# Designing an antibody Fv against a SpoVT-AbrB domain-containing protein

The target is a SpoVT-AbrB domain-containing protein from unclassified Chloroflexota: MTMTRVVQRVSADGLQLPRELIERWGAQEGQEVVIELARSFIYIVPAELDAVEIADRAATCVFDQVGDATAVGQPERVGERWRVPILLSYRSKQLGVLTYSLRGELLPDESDSAQTMRERSREG

The starting Fv, with VH and VL each numbered sequentially: VH: QVQLQQSGPELVKPGASVKISCKASGYTLTGVQVNWVKQRPGQGLEWIGRIFLSDGKTNYSEKFKGKATLTADKSSSTAYMHLSSLTSVDSAVYFCARLEYNYLSGTFSIYWGQGTSVTVSS VL: DILLTQSPAILSVSPGERVSLSCRASQSIGGSLHWYQQRTNGSPRPLIKYASQSVSGIPSRFSGSGSGTDFTLNINSVESEDIADYFCQQIENLPLTFGAGTKLELK

A model of the two together, with the target as the first chain:
Amino acid sequence: MTMTRVVQRVSADGLQLPRELIERWGAQEGQEVVIELARSFIYIVPAELDAVEIADRAATCVFDQVGDATAVGQPERVGERWRVPILLSYRSKQLGVLTYSLRGELLPDESDSAQTMRERSREG
Amino acid sequence: QVQLQQSGPELVKPGASVKISCKASGYTLTGVQVNWVKQRPGQGLEWIGRIFLSDGKTNYSEKFKGKATLTADKSSSTAYMHLSSLTSVDSAVYFCARLEYNYLSGTFSIYWGQGTSVTVSS
Amino acid sequence: DILLTQSPAILSVSPGERVSLSCRASQSIGGSLHWYQQRTNGSPRPLIKYASQSVSGIPSRFSGSGSGTDFTLNINSVESEDIADYFCQQIENLPLTFGAGTKLELK
Repeated sequence: MTMTRVVQRVSADGLQLPRELIERWGAQEGQEVVIELARSFIYIVPAELDAVEIADRAATCVFDQVGDATAVGQPERVGERWRVPILLSYRSKQLGVLTYSLRGELLPDESDSAQTMRERSREG
Repeated sequence: QVQLQQSGPELVKPGASVKISCKASGYTLTGVQVNWVKQRPGQGLEWIGRIFLSDGKTNYSEKFKGKATLTADKSSSTAYMHLSSLTSVDSAVYFCARLEYNYLSGTFSIYWGQGTSVTVSS
Repeated sequence: DILLTQSPAILSVSPGERVSLSCRASQSIGGSLHWYQQRTNGSPRPLIKYASQSVSGIPSRFSGSGSGTDFTLNINSVESEDIADYFCQQIENLPLTFGAGTKLELK
């Protein structure tokens, strides 16, 4: 792993990180981060998503891949995961569950597939 | 409450391009998608395609691939449709329809713009 | 593509009558159907979502029913302001498609 070293001056406005460093790190414009002070170090890590942000990702996913007649239920925090129930909009039926990391990454191995949920939406 | 404003009418020559905007005012909900619909005079409604505001993903009706290009600016809550190489059959009113999902209430809301008239004349 | 067939194409009514507008899908779409009203020179106005769910601000005289392939929009007591075109839209499969419409007019 090649370390990147940048020298920056603290100013009256604080400390500004170079855009190139942020881009190499992989952070996107508008992304929130957590800045944490520990003794003599400052750590910057991606912010964890809340239930609203997770629901938005789940809704976009299922409207695209399952169909516009889907509904996203209340995301549930289970350990280090968000679990999101997926429902049929016009009757009481759960189609499946999408599982996300706390940072909002879809975990396919812990989720029902779009194909399975589409098949369930057509049963009966 | 969402209100949609589309850009004004366009009168253009054959071969030209136009870009129609669809701007929402009010607050933004989850799962937002903007659909585009064509209506020729005295005729029904024809789905062109849609764009998801969260990630910019698009779906197009096969008929409109190569004719329409959909883009969005999430920060301004504005969607755009670019129509290229216009001919007389492209003369129509074009609507945007903004679909929003509120996961707390479990409701799906549908809002339509006022329409944008495009007239292609030589 | 899923074809939606609306009937009748034109319906002439008197104020106060109860009317039913039909929309039939070429294949099962479950409840994945919306109904719209469009007045002359107006934008489509959502009336019913998901076959039978009410839309906020729409008069209670409008109701929808059906599932699968056969859907109905009911207007319990027609008012003069209801004179318009009525369209169904399926949202089960891409491309999304609309019916050709029913024109509701006064006798």

Every structure and binding effect here comes from computation rather than measurement.

## Candidate 1

VH Leu104 grazes target Gln74, and VH Phe108 rests against target Phe63. Is a variant with VH L104F and F108R predicted to lose affinity?

Prediction: No, it gains affinity and becomes the baseline, the design that later substitutions build on.

VH Arg108 keeps the Phe63 contact and adds a hydrogen bond to the target's Asp68 backbone, while VH Phe104 makes no lasting contact. Arginine's ability to pack with its stem and bond with its tip may explain the gain, though neither substitution is tested alone.

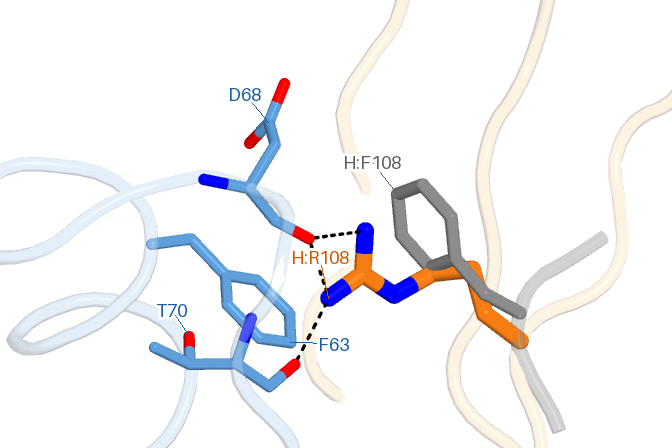
VH F108R beside target Phe63, Asp68 and Thr70, with the old side chain gray, the new one orange and target residues blue. Each close-up shows one of several predicted models, with close polar atoms joined by dashes; the description keeps to bonds found in a majority of the models.

## Candidate 2

The backbone of VH Gly31 hydrogen-bonds to target Asp56, while VH Tyr103 covers target Val52, Ala55, Gln74 and Pro75. Do VH G31R and Y103H leave modelled binding better or worse than the baseline?

Prediction: Far worse.

VH Arg31 lies against target Asp56 and Ala59 without the backbone bond, and VH His103 retains only Ala55. VH Thr30 and Phe52 also lose contacts. The smaller, more polar ring probably covers this patch poorly, and arginine may crowd its neighbours.

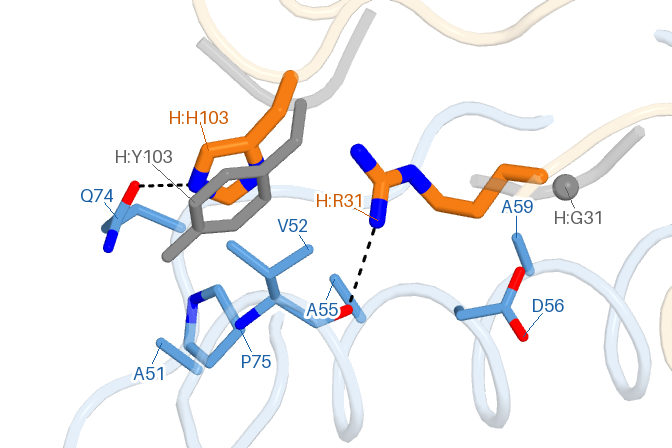
VH Y103H and G31R with target Val52, Ala55, Asp56, Ala59, Gln74 and Pro75.

## Candidate 3

VH Phe52 sits on target Thr60, Phe63 and Asp64, VH Tyr101 on target Phe63, Ala71 and Val72, and VH Tyr103 on the patch around target Pro75. Do VH F52I, Y101N and Y103D reduce predicted affinity?

Prediction: Yes, they reduce it sharply.

The complex cannot be modelled reliably, so the new contacts are unknown. Removing three aromatic rings together plausibly sacrifices too much nonpolar packing.

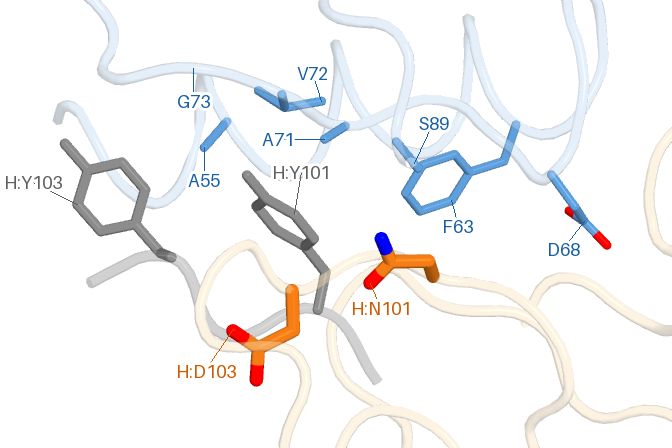
VH Y103D and Y101N, laid onto the earlier design's pose, near target Ala55, Phe63, Ala71 and Val72.

## Candidate 4

VH Gly106 has no stable contact with the target, and VL Ile91 presses against target Asp68 and Ala69. Is a variant with VH G106D and VL I91L expected to lose affinity?

Prediction: Yes, affinity is lost.

VH Asp106 just brushes target Ala71, and VL Leu91 keeps only the Asp68 contact. The new carboxylate gains no evident partner, and leucine's branching may fit less well. Either could be responsible.

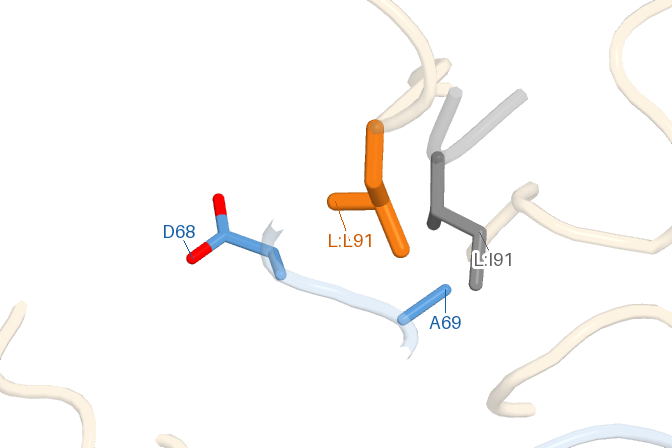
VL I91L beside target Asp68 and Ala69.

## Candidate 5

VL Gly31 lightly touches target Tyr90, and VL Ile91 contacts target Asp68 and Ala69. Is computed binding better or worse with VL G31H and I91L?

Prediction: Much worse.

VL His31 settles against Tyr90, while VL Leu91 again misses Ala69. Since candidate 4 shares the leucine, the steeper drop suggests that histidine is unwelcome despite its added contact, although the absence of VH G106D could also matter.

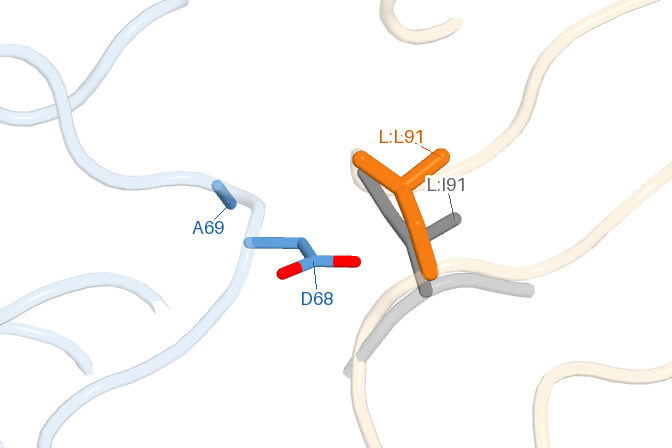
VL I91L with target Asp68 and Ala69.

## Candidate 6

VL Ile91 sits against target Asp68 and Ala69, and VL Leu96 skims Asp68. Do VL I91Q and L96I reduce modelled affinity?

Prediction: Yes, they reduce it greatly.

VL Gln91 contacts and hydrogen-bonds to Asp68 but leaves Ala69, and VL Ile96 stays marginal. The new bond may not repay the cost of stripping water from a polar amide.

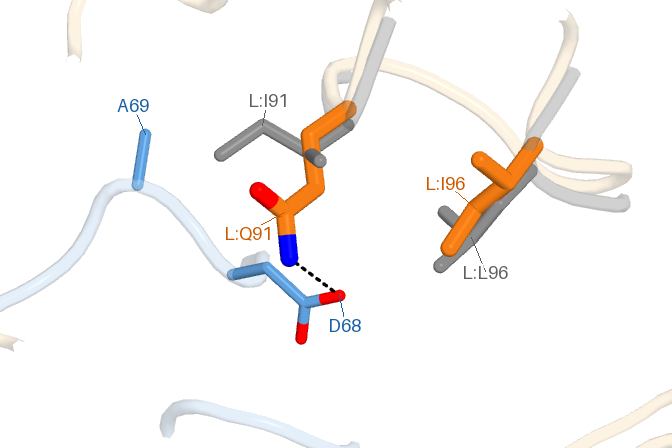
VL I91Q and L96I near target Asp68 and Ala69.

## Candidate 7

VH Val32 and Phe104 make no consistent target contact, whereas VL Ile91 meets target Asp68 and Ala69. Is a variant with VH V32S, VH F104R and VL I91V predicted to lose affinity?

Prediction: No, it gains affinity, and all three substitutions join the baseline.

VH Ser32 grazes target Asp56, and VH Arg104 grazes target Val52 and Gln74. VH Arg50 regains a hydrogen bond to the target's Phe63 backbone that candidate 1 lost, and VH Asn59 bonds to target Asp64, though VH Tyr103 loses a bond to Gln74.

VL Val91 contacts only Asp68, so losing Ala69 cannot by itself explain the earlier setbacks at this position. A compact side chain may fit better there, and added positive charge may suit this acidic surface, but the effects cannot be separated.

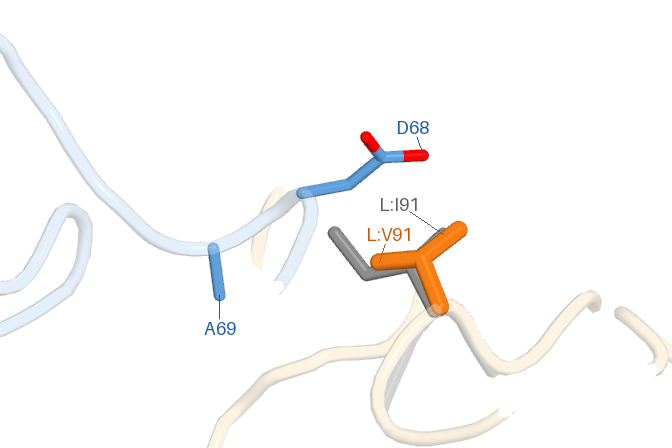
VL I91V beside target Asp68 and Ala69.

## Candidate 8

VH Tyr103 covers target Val52, Ala55, Gln74 and Pro75, and VL Gly30 just reaches target Tyr90. Do VH Y103F and VL G30S leave predicted binding better or worse?

Prediction: Worse.

VH Phe103 covers the same residues, and VL Ser30 only brushes target Tyr90 and Ser121. The contacts do not explain the decline.

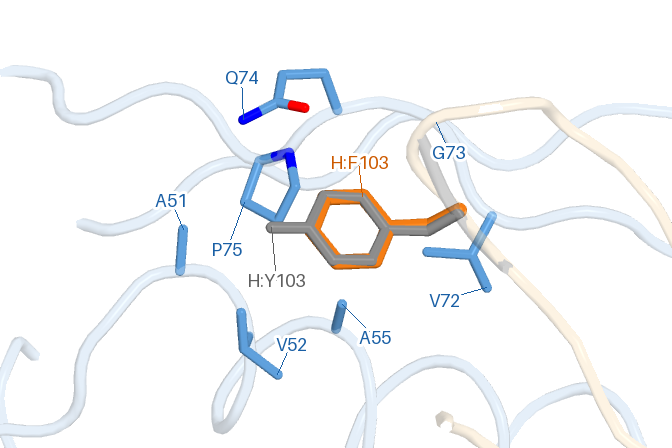
VH Y103F among target Val52, Ala55, Gln74 and Pro75.

## Candidate 9

VL Tyr50 hydrogen-bonds to the target's Asp68 backbone and lies across target Ala69, Ser89 and Tyr90. VL Ser32 skims Ala69 and Tyr90, and VL Leu96 skims Asp68. Do VL S32F, Y50M and L96M reduce computed affinity?

Prediction: Yes, by a wide margin.

VL Phe32 packs against Ala69 and Tyr90, but VL Met50 holds only Ala69, and VL Met96 remains peripheral. Hydrogen bonds from VH Gln33 to Asp68 and VL Gln53 to Ser89 also disappear. Flexible methionine probably cannot replace tyrosine's broad ring and hydroxyl.

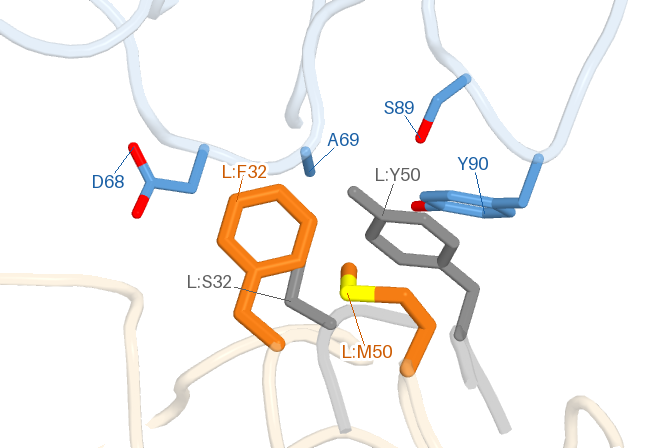
VL Y50M and S32F with target Asp68, Ala69, Ser89 and Tyr90.

## Candidate 10

VH Gly31 and VL Gly31 now both make backbone hydrogen bonds, to target Asp56 and Tyr90 respectively. VL Glu92 forms a salt bridge with target Arg122. Is a variant with VH G31H, VL G31R and VL E92D expected to lose affinity?

Prediction: Yes, a great deal is lost.

VH His31 bonds to Asp56, VL Arg31 bonds to and leans on Tyr90, and VL Asp92 keeps the salt bridge. However, VH Thr30 loses its packing against target Ala55 and Asp56, and VH Gln33 its bond to target Asp68. Replacing glycines with bulky residues may disturb the surrounding fit.

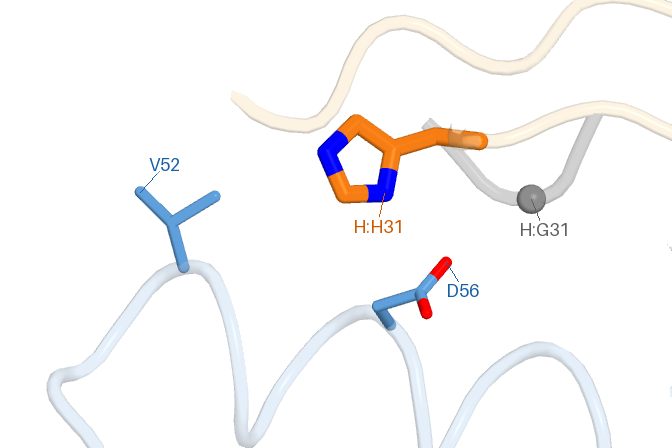
VH G31H near target Val52 and Asp56, with the old binder laid onto the new pose.

## Candidate 11

VL Ser32 lightly touches target Ala69 and Tyr90, beside VL Tyr50 and its bond to the target's Asp68 backbone. Is modelled binding better or worse with VL S32R and Y50W?

Prediction: Worse.

VL Trp50 packs broadly but lacks that bond. VL Arg32 hydrogen-bonds to target Tyr90 and Ser121, yet brings its positive charge close to target Arg122. The binder shifts, costing VH Gly31 and Arg50 hydrogen bonds and placing VH Asp55 near target Asp64. Repulsion and lost bonds likely outweigh the new contacts.

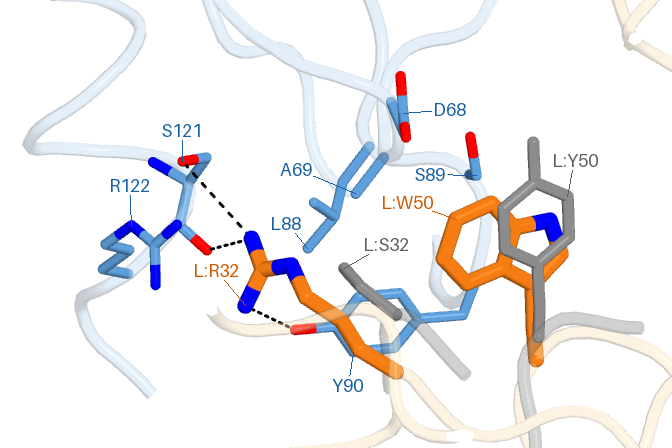
VL Y50W and S32R with target Asp68, Ala69, Ser89, Tyr90, Ser121 and Arg122.

## Candidate 12

VH Arg108 rests on target Phe63 and bonds to the target's Asp68 backbone, while VL Gly31 bonds to target Tyr90. Do VH R108T and VL G31L reduce predicted affinity?

Prediction: Yes, severely.

No dependable binding arrangement emerges. Threonine is probably too short to do arginine's job, and this is another poor result involving a larger residue at VL 31, always alongside other substitutions.

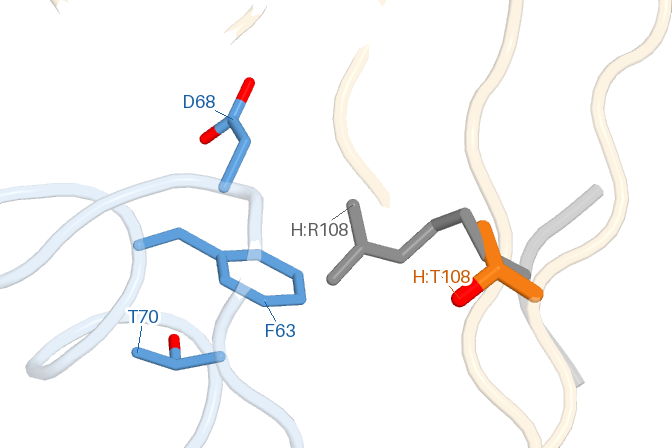
VH R108T with target Phe63, Asp68 and Thr70.

## Candidate 13

VH Asp55 grazes target Thr60, and VL Leu96 grazes target Asp68. Is a variant with VH D55N and VL L96F predicted to lose affinity?

Prediction: No, it gains affinity, and both substitutions enter the baseline.

VH Asn55 stays marginal, while VL Phe96 packs against Asp68 in place of VL Val91. VH Arg108 gains a salt bridge to Asp68, although VH Arg50 and Asn59 lose their links to target Asp64. The ring may fill the space around Asp68 better, and removing a negative charge near an acidic helix may also help.

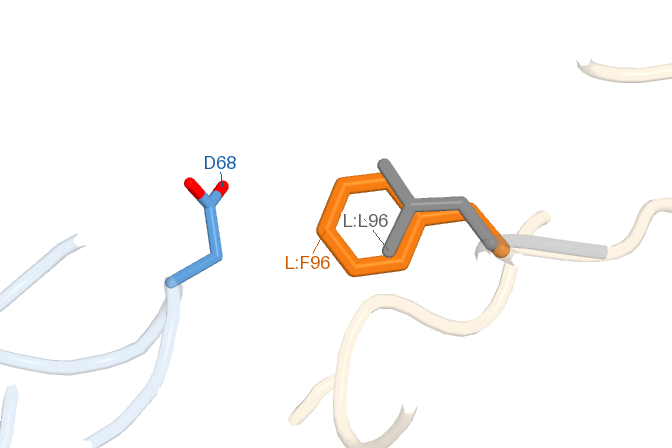
VL L96F beside target Asp68.

## Candidate 14

VH Thr30 contacts target Ala55 and Asp56. VH Tyr101 and VL Tyr50 lie against target Phe63 and Tyr90 respectively, and bond to the target backbone at Val72 and Asp68. Do VH T30M, VH Y101K and VL Y50F leave computed binding better or worse?

Prediction: Far worse.

VH Met30 keeps threonine's contacts, but VH Lys101 loses Phe63, VL Phe50 loses Tyr90, and both backbone bonds vanish. The two tyrosine replacements are the likeliest causes, since neither offers a ring and a hydroxyl together.

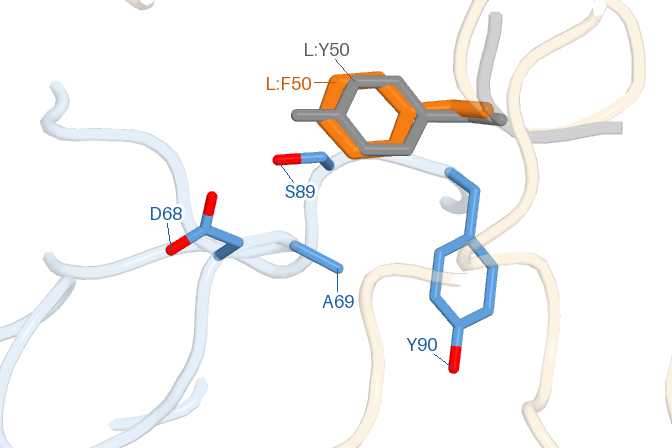
VL Y50F with target Asp68, Ala69, Ser89 and Tyr90.

## Candidate 15

VH Tyr101 spans target Phe63, Ala71 and Val72, and VL Glu92 pairs with target Arg122. Do VH Y101K and VL E92S reduce modelled affinity?

Prediction: Yes, they reduce it steeply.

The binder's placement is too uncertain to read contacts from. Lysine presumably lacks the flat surface this site favors, and neutral serine cannot form a salt bridge.

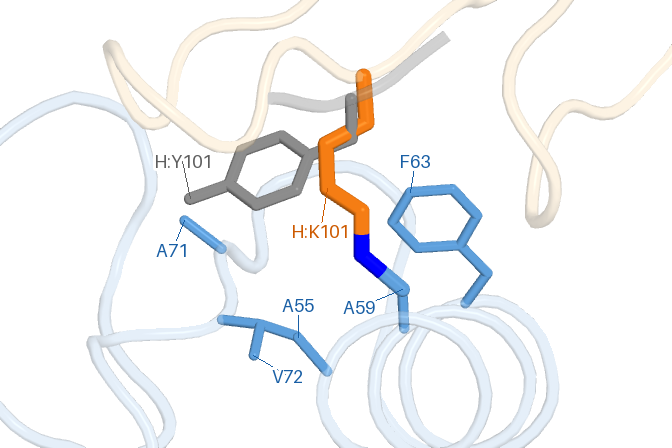
VH Y101K with target Ala55, Ala59, Phe63, Ala71 and Val72.

## Candidate 16

VH Thr30 rests on target Ala55 and Asp56, VH Ser32 brushes Asp56, and VL Phe96 presses against target Asp68. Is a variant with VH T30V, VH S32Y and VL F96P expected to lose affinity?

Prediction: Yes, the loss is large.

VH Val30 and Tyr32 keep the previous contacts, but VL Pro96 no longer holds Asp68, and the VH Arg108 salt bridge disappears. This mirrors candidate 13, suggesting that the ring supports that charge pair.

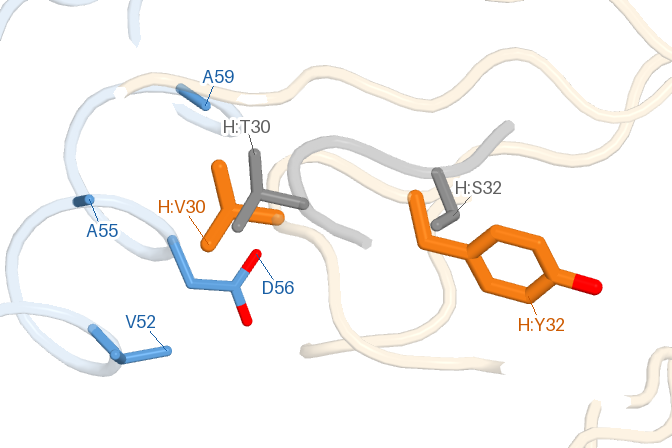
VH T30V and S32Y near target Val52, Ala55, Asp56 and Ala59.

## The resulting design

Candidate 13 is the best overall, with predicted binding far better than the starting Fv's. It carries VH V32S, D55N, L104R and F108R, plus VL I91V and L96F.

Its sequence: VH: QVQLQQSGPELVKPGASVKISCKASGYTLTGSQVNWVKQRPGQGLEWIGRIFLSNGKTNYSEKFKGKATLTADKSSSTAYMHLSSLTSVDSAVYFCARLEYNYRSGTRSIYWGQGTSVTVSS VL: DILLTQSPAILSVSPGERVSLSCRASQSIGGSLHWYQQRTNGSPRPLIKYASQSVSGIPSRFSGSGSGTDFTLNINSVESEDIADYFCQQVENLPFTFGAGTKLELK

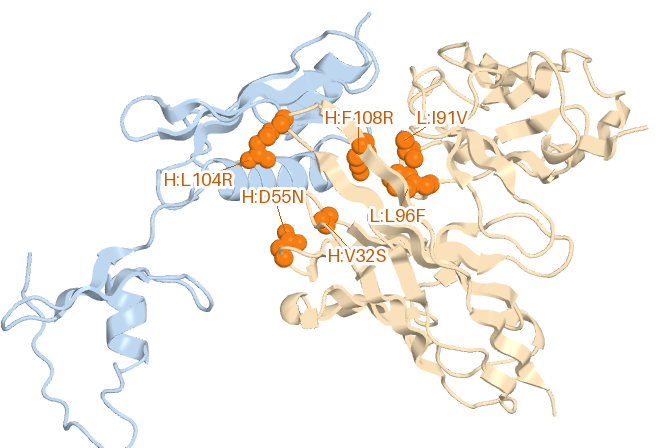
The whole final complex, with the target pale blue, the binder pale orange and side chains that differ from the start as orange spheres.

## What this target wants from a binder

The predictions favor aromatic rings on the target's nonpolar patches: VH Phe52 and Tyr101 around target Phe63, VH Tyr103 over target Val52 and Pro75, and VL Tyr50 against target Ala69 and Tyr90. Tyrosine suits VH 101 and VL 50, where it also bonds to the target backbone.

They also favor complementary charge. Target Asp68 pairs with VH Arg50 and Arg108, supported by VH Gln33 and the VL Phe96 ring. Target Asp64 pairs with VH Lys57, and target Arg122 with VL Glu92, helped by a hydrogen bond from VL Asn93.

The best-predicted designs stay small elsewhere, with glycine at position 31 of both chains and valine at VL 91. The predictions argue against enlarging those glycines, removing the interface rings or their hydroxyls, and placing positive charge beside target Arg122. Because every candidate combines substitutions, each of these preferences remains an inference.